# Mutating a minibinder against a Lactococcus transcriptional regulator

Our target was a helix-turn-helix transcriptional regulator from Lactococcus.

Target sequence: MEENSNFYLRLEELVRLSHKSNNQVERELGYPRNALNNYKGRGEPSAVRLLELASYFEVSPEFLIGKSLDKEVKSIKEIFERLNMAQRREIFELILDWILSLKESSLK

Starting minibinder: NKLSKMSIISLKLALKVLIESYKESVKELKEKGVSKENYEKYKKRQKLFMDFLNLFDEEEKQKIFESEEFKEFQKEGDKILNQ

This is the structural model for those sequences.
């Protein structure tokens, strides 16, 4: 059974949330085809690749490899205060959806 | 000025990761028992989530706090620590 790293899981979700294909992200970064998919499983990025991906998605490298949330959470207030009303509603709906999922996790 | 599209995307993922990490911290306390490491992780995640909720207005916060799902989740974590 394949087990994905924190790095790949966060990378995959960032690409999904951006509404871009892997190919689009690869082209924008100058990476060869399938570069992102090659991290699936236990693939590890080089230090340079990690920094480039973190910069592209505007997250810390520590967040991307699963070591820290601190910098991202500290910036949340600044970002939240600048959201328009539709964006705020979208964020609130995300929280509600995740709250509802707590019941399923607790039962399992 | 203007928020980049990527900043909003990163906010959404950071929130998803925070909530998932918070859920996992309770699961770790429950399955592995209380240690210094998992206690500190749980408390830090709890605080970060509450600080984020305090950004919403009172009506929005009440919808979350009064949900049975969230109440049961908080009760589960607190019960383990108070034993």
């Amino acid at each position: 059974m394949e087990e994905n790293s924190n790095f790949y899981l966060r990378l995959e979700e960032l690409v999904r949330l951006s509404h871009k294909s892997n190919n689009q992200v690869e082209r924008e970064l100058g990476y060869p085809r399938n570069a992102l998919n090659n991290y699936k499983g236990r693939g590890e990025p080089s230090a340079v690749r990690l920094l480039e991906l973190a910069s592209y998605f505007e997250v810390s490298p520590e967040f991307l490899i699963g070591k820290s949330l601190d910098k991202e959470v500290k910036s949340i207030k600044e970002i939240f205060e600048r959201l328009n009303m539709a964006q705020r509603r979208e964020i609130f709906e995300l929280i509600l959806d995740w709250i509802l999922s707590l019941k399923e996790s607790s039962l399992k | 000025n203007k928020l980049s599209k990527m900043s909003i995307i990163s906010l959404k993922l950071a929130l998803k990761v925070l909530i998932e990490s918070y859920k996992e911290s309770v699961k770790e306390l429950k399955e592995k028992g209380v240690s210094k490491e998992n206690y500190e992780k749980y408390k830090k995640r709890q605080k970060l989530f509450m600080d984020f909720l305090n950004l919403f207005d009172e009506e929005e916060k009440q919808k979350i706090f009064e949900s049975e799902e969230f109440k049961e989740f908080q009760k589960e974590g607190d019960k383990i620590l108070n034993q």

Every structure and every effect described here came from computational prediction, not from measurement.

## L11M, I19L and G77P

Modelling of L11M, I19L and G77P against the target placed this candidate above the starting design. In the binder's first helix, Met11 kept leucine's hydrophobic contacts with target Ile76, Ile79 and Ile91, but left Leu83. Leu19 lay against target Trp98, as isoleucine had, and added a hydrogen bond to it through its own backbone. Binder Tyr22 and Phe49 also joined that tryptophan, suggesting a snugger fit around its ring. Position 77 made no lasting contact before or after. No single mutation could claim the gain, and all three went forward in the working design.

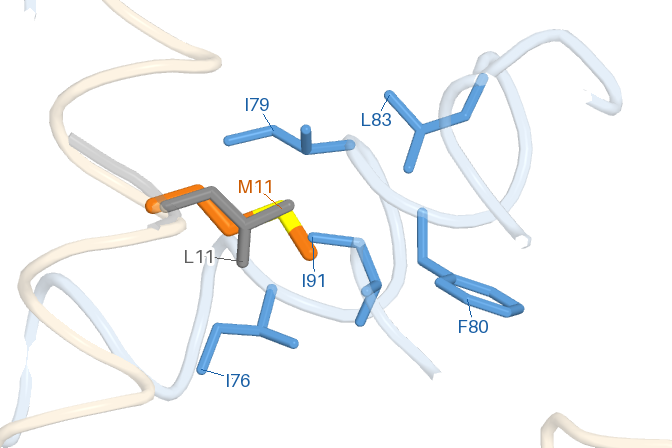
L11M, with the old side chain in gray, the new one in orange, and target Ile76, Ile79, Phe80, Leu83 and Ile91 in blue. Only one of the repeated predictions is pictured each time, with dashes for its possible hydrogen bonds; the discussion ignores those that don't recur across predictions.

## S67T

The S67T variant was predicted to associate about as readily as the working design. This loop serine had only grazed target Ile99, whereas threonine, with its extra methyl group, rested against it. That added contact was apparently too small to matter, and Ser67 stayed.

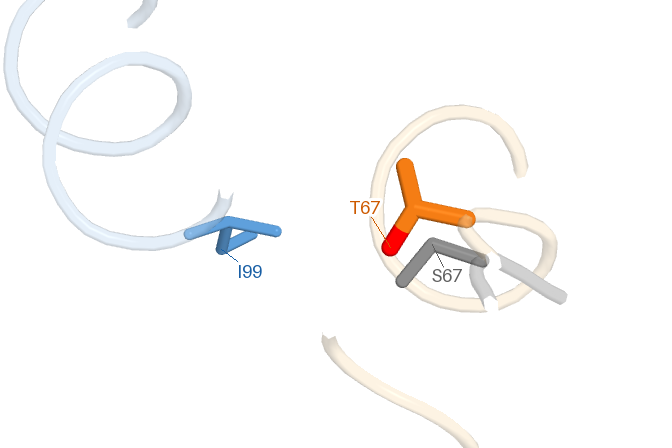
S67T beside target Ile99.

## M6I

When M6I was introduced, the computed verdict for binding was essentially no change. Near the start of the first helix, isoleucine met target Tyr56, Phe57 and Glu58, just as methionine had. Either hydrophobic shape seemed to serve, and Met6 remained.

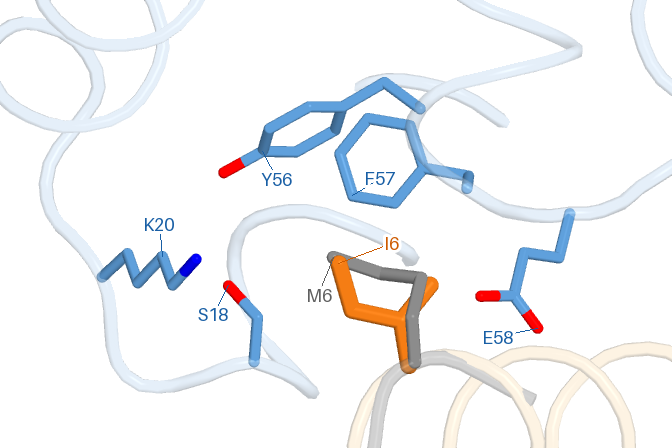
M6I with target Tyr56, Phe57 and Glu58.

## M6E, L19I and F56L

Prediction put M6E, L19I and F56L far below the working design. The charged Glu6 abandoned target Tyr56, Phe57 and Glu58 for Val59 and hydrogen bonds with Ser60. Ile19 lost the backbone bond to target Trp98. In the loop after the second helix, Leu56 held target Phe80 but let go of Phe92 and Ile95. The new polar bonds probably could not repay these combined losses, and the candidate was dropped.

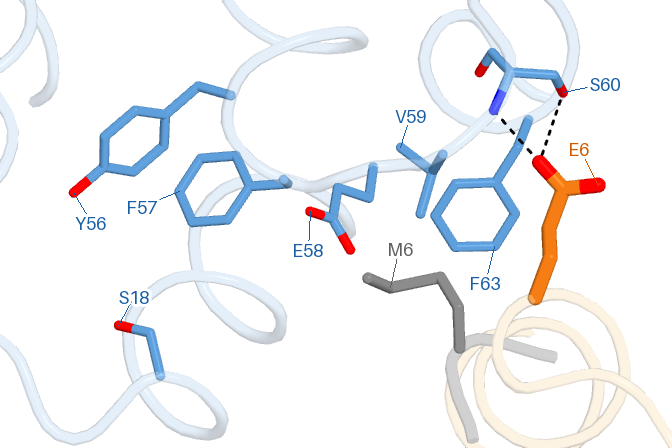
M6E near target Tyr56, Phe57, Glu58, Val59 and Ser60.

## S4T, L55N and E69Y

With S4T, L55N and E69Y, the binder was expected to associate about as well as the working design. Near the amino terminus, Thr4 kept a hydroxyl and its hydrogen bond to target Glu58. At the end of the second helix, Asn55 retained target Phe80 but lost Lys77. In the fourth helix, Tyr69 added target Leu100 to Ile99 and Lys103. Small gains and losses may have cancelled, and none of the mutations was kept.

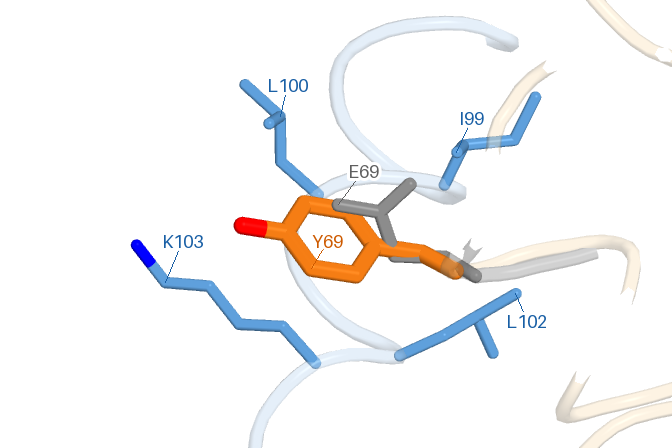
E69Y alongside target Ile99, Leu100, Leu102 and Lys103.

## L19I

With L19I alone, the predicted verdict for binding was impairment. Isoleucine still touched target Trp98, but the backbone hydrogen bond disappeared, and binder Tyr22 and Phe73 lost the ring too. Here we had an isolated effect from side chains of equal size. Leucine branches farther from the backbone, and its particular shape probably helped seat the tryptophan. Leu19 stayed.

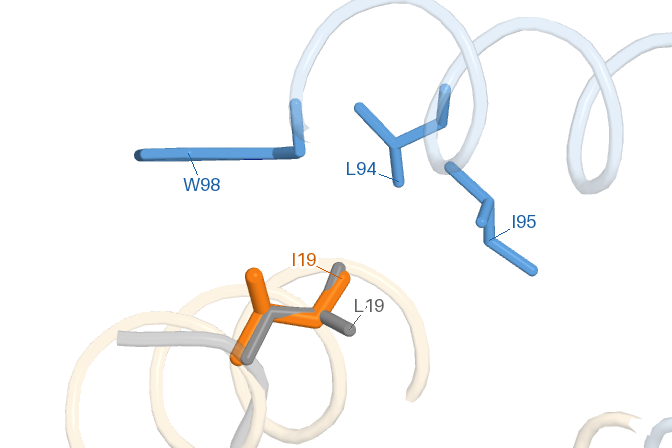
L19I next to target Leu94, Ile95 and Trp98.

## L13F, L19I and Y22F

Modelling ranked L13F, L19I and Y22F below the working design. In the first helix, Phe13 kept leucine's contacts with target Arg10, Glu13, Leu14 and Phe63, and also reached Leu17. However, Ile19 again lacked the backbone bond to target Trp98, and Phe22 lost tyrosine's contact with that residue. Since L19I had been costly alone, we could not blame either phenylalanine. The candidate was set aside.

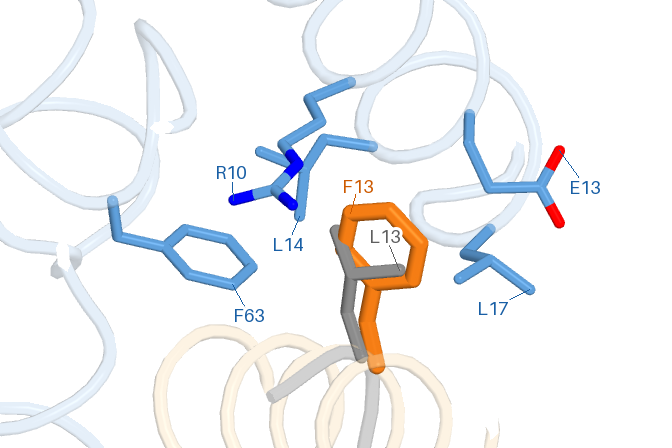
L13F among target Arg10, Glu13, Leu14, Leu17 and Phe63.

## K2E, F56L and K63F

The variant carrying K2E, F56L and K63F was predicted to associate roughly as readily as the working design. Position 2 only brushed target Arg82, whichever charge it carried. In the third helix, Phe63 traded lysine's contact with target Phe92 for Leu96. This time Leu56 held target Phe80, Phe92 and Ile95, suggesting that an aromatic ring was not essential there. The working design stood.

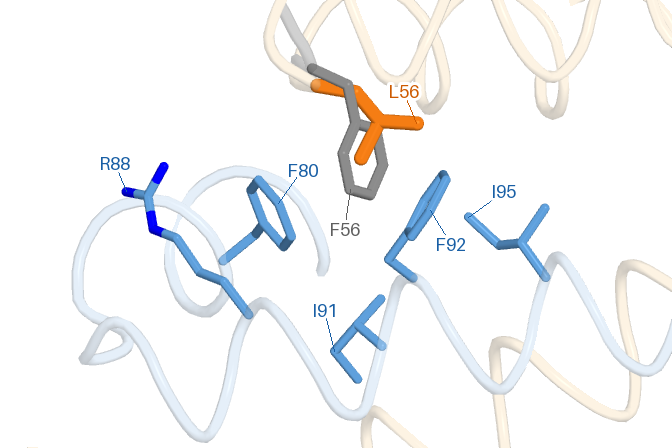
F56L with target Phe80, Phe92 and Ile95.

## L3M, L19V and F52Y

When L3M, L19V and F52Y were introduced, the computed result was a large impairment. Met3 kept target Ile79 and Arg82, while the smaller Val19 lost the backbone bond to Trp98. In the second helix, Tyr52 kept target Ile76 and gained Val73, but left Phe80, Ile91 and Ile95. A hydroxyl is costly to bury without a partner, which may have displaced the ring, though its effect could not be separated from the others. Nothing was retained.

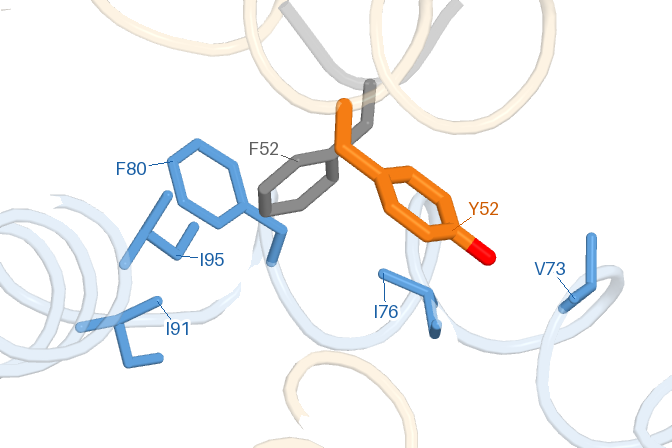
F52Y amid target Val73, Ile76, Phe80, Ile91 and Ile95.

## I9M, K16H and E60Y

Computation placed I9M, K16H and E60Y beneath the working design. In the first helix, the longer Met9 kept target Leu17, but exchanged Ser18 for Leu14 and Val59. His16, usually uncharged, escaped the repulsion from target Arg16 but gave up lysine's salt bridge to Glu13 and contact with Leu94. Tyr60 met target Phe92, as glutamate had. Hydrogen bonds to target Phe57 and Glu58 also vanished, so lost polar pairing was a plausible cause. The candidate was discarded.

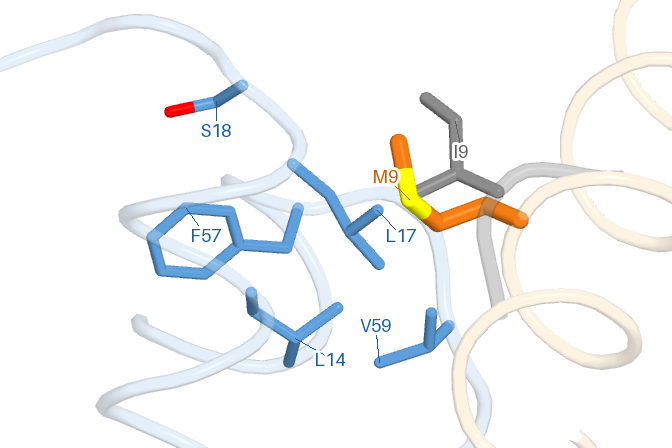
I9M near target Leu14, Leu17, Ser18 and Val59.

## I9D, L15A and E69D

With I9D, L15A and E69D, the binder was expected to associate far less readily than the working design. Asp9 lost target Ser18 and put a charge against the nonpolar Leu17, a likely penalty. Ala15 touched target Ile95, where leucine had skimmed Ile91 and Leu94. The shorter Asp69 lost target Ile99 and Lys103, only grazing Leu100 and Leu102. Leu19's backbone bond disappeared as well, and none of these mutations went forward.

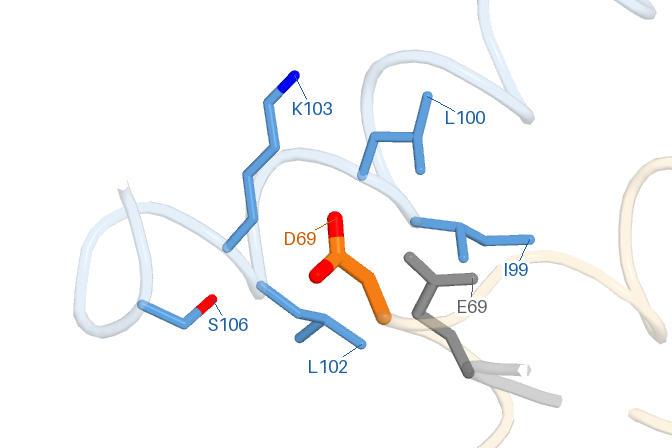
E69D beside target Ile99, Leu100, Leu102 and Lys103.

## M6A, L19Q and L55F

For M6A, L19Q and L55F, the predicted verdict on binding was severe impairment. The small Ala6 no longer reached target Tyr56, and the polar Gln19 touched Trp98 without the backbone bond. Phe55 kept target Lys77 and Phe80 and gained a backbone hydrogen bond to Arg88. Poorer hydrophobic cover at positions 6 and 19 may have outweighed that addition, and the working design remained.

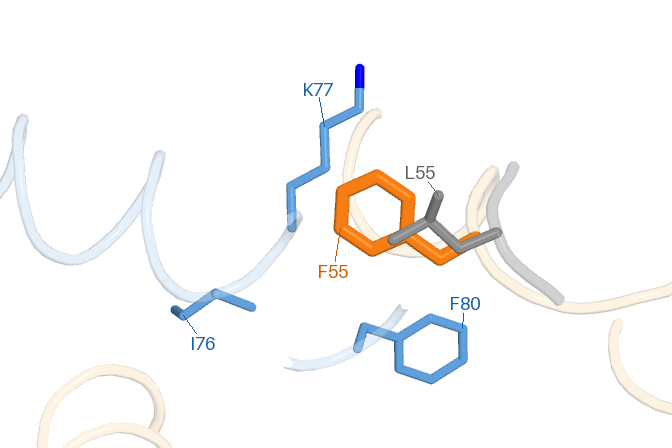
L55F with target Ile76, Lys77 and Phe80.

## F52Y, F56N and F73I

Modelling put F52Y, F56N and F73I far below the working design. The candidate could not be placed reliably on the target, so its new contacts were unknown. Previously, binder Phe52 and Phe56 had covered the patch around target Phe80 and Ile95, while Phe73 met Trp98 and Leu102. Adding polar groups to that patch and shrinking position 73 may together have removed too much support. The candidate was dropped.

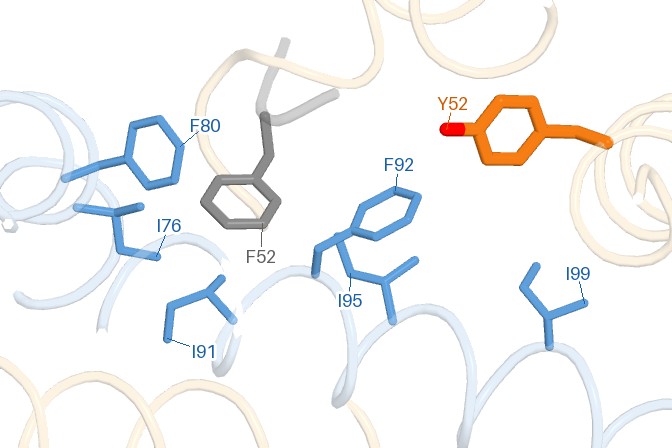
F52Y, laid onto the earlier design's pose, with target Ile76, Phe80, Ile91, Phe92, Ile95 and Ile99.

## S21N

The S21N variant was predicted to associate more readily than the working design. Neither serine nor asparagine at this first-helix position made lasting contact with the target. Elsewhere, binder Leu15 gained target Leu94, while Met11 lost Ile91, Phe52 lost Phe80, and the salt bridge from Lys44 to target Asp70 disappeared. The contacts did not explain the gain, but Asn21 joined the working design.

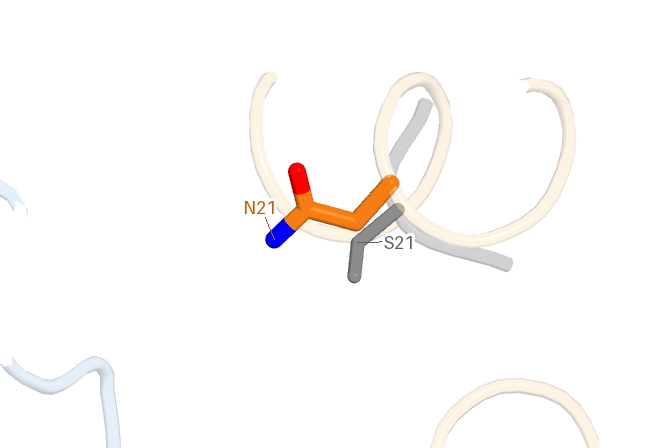
S21N, with no target residue close enough to be drawn.

## L3V, I9V and F52L

When L3V, I9V and F52L were introduced, the computed verdict for binding was improvement. Val3 kept target Arg82 but released Ile79 and Leu83. Val9 added target Leu14 to Leu17 and Ser18, while Leu52 kept only Ile95, leaving Ile76 and Ile91. Meanwhile, binder Met6 reached target Ser18, Ile8 reached Gln87, and Met11 recovered Ile91. Smaller, still nonpolar side chains may have let the first helix settle better, though none was tested alone. All three entered the working design.

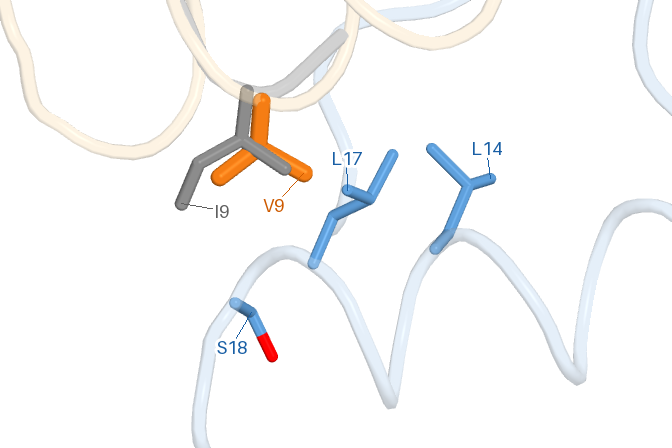
I9V against target Leu14, Leu17 and Ser18.

## S4R, L55Q and E69K

Prediction placed S4R, L55Q and E69K far beneath the working design. Arg4 replaced a hydrogen bond to target Glu58 with a salt bridge. Gln55 kept target Lys77 and Phe80 and added a backbone bond to Arg88. Lys69 left target Ile99 and Lys103 for Leu100, perhaps repelled by the like charge of Lys103. Leu19 also lost its bond to target Trp98. The new polar links apparently did not compensate, and the candidate was set aside.

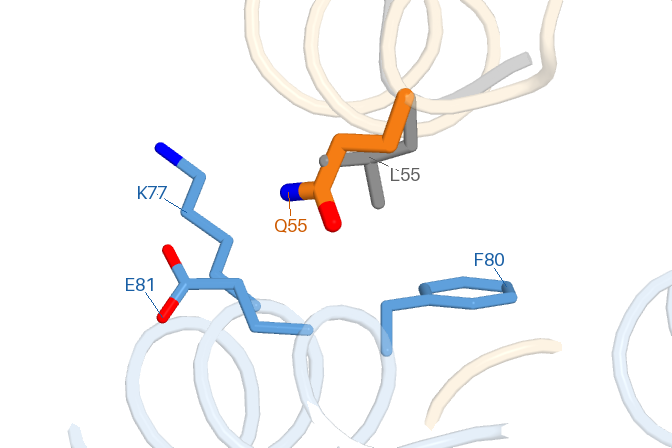
L55Q near target Lys77, Phe80 and Glu81.

## The complex as a whole

The best design overall carried L3V, I9V, L11M, I19L, S21N, F52L and G77P. Its predicted binding ranked far above that of the start, and its interface was modelled with confidence.

Final sequence: NKVSKMSIVSMKLALKVLLENYKESVKELKEKGVSKENYEKYKKRQKLFMDLLNLFDEEEKQKIFESEEFKEFQKEPDKILNQ

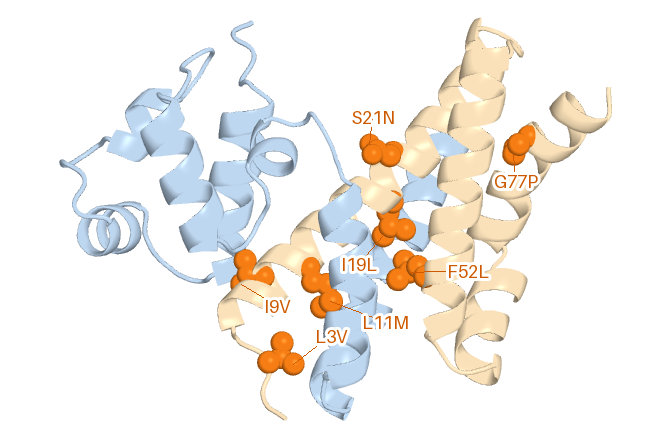
The whole final complex, with the target in pale blue, the binder in pale orange, and side chains that differ from the start as orange spheres.

## What this target asked of a binder

The predictions favored a broad hydrophobic interface, with the clearest preference at target Trp98. There, binder position 19 did best as leucine, accompanied by Tyr22, Phe49 and Phe73. Along the same first helix, they favored methionine or isoleucine at 6, a compact nonpolar residue at 9, Met11 against target Ile76, Ile79 and Ile91, and Leu13 against target Leu14 and Phe63. The patch around target Phe80, Phe92 and Ile95 suited leucine or phenylalanine at binder positions 52 and 56.

Among polar contacts, the favored design kept binder Ser4 bonded to target Glu58, Lys12 paired with target Glu90, and Lys16 paired with target Glu13. At binder position 69, glutamate or tyrosine reached target Ile99 and Lys103. Asn21 was also favored, for reasons the contacts left open.

The predictions argued most directly against isoleucine at 19, and every other replacement of that leucine also fell in a poorer candidate. With less certainty, because they came in combinations, they discouraged acidic residues at 6 or 9, alanine at 6, histidine at 16, tyrosine at 52, asparagine at 56, and aspartate or lysine at 69. Above all, they favored keeping the hydrophobic fit over trading it for another hydrogen bond or salt bridge.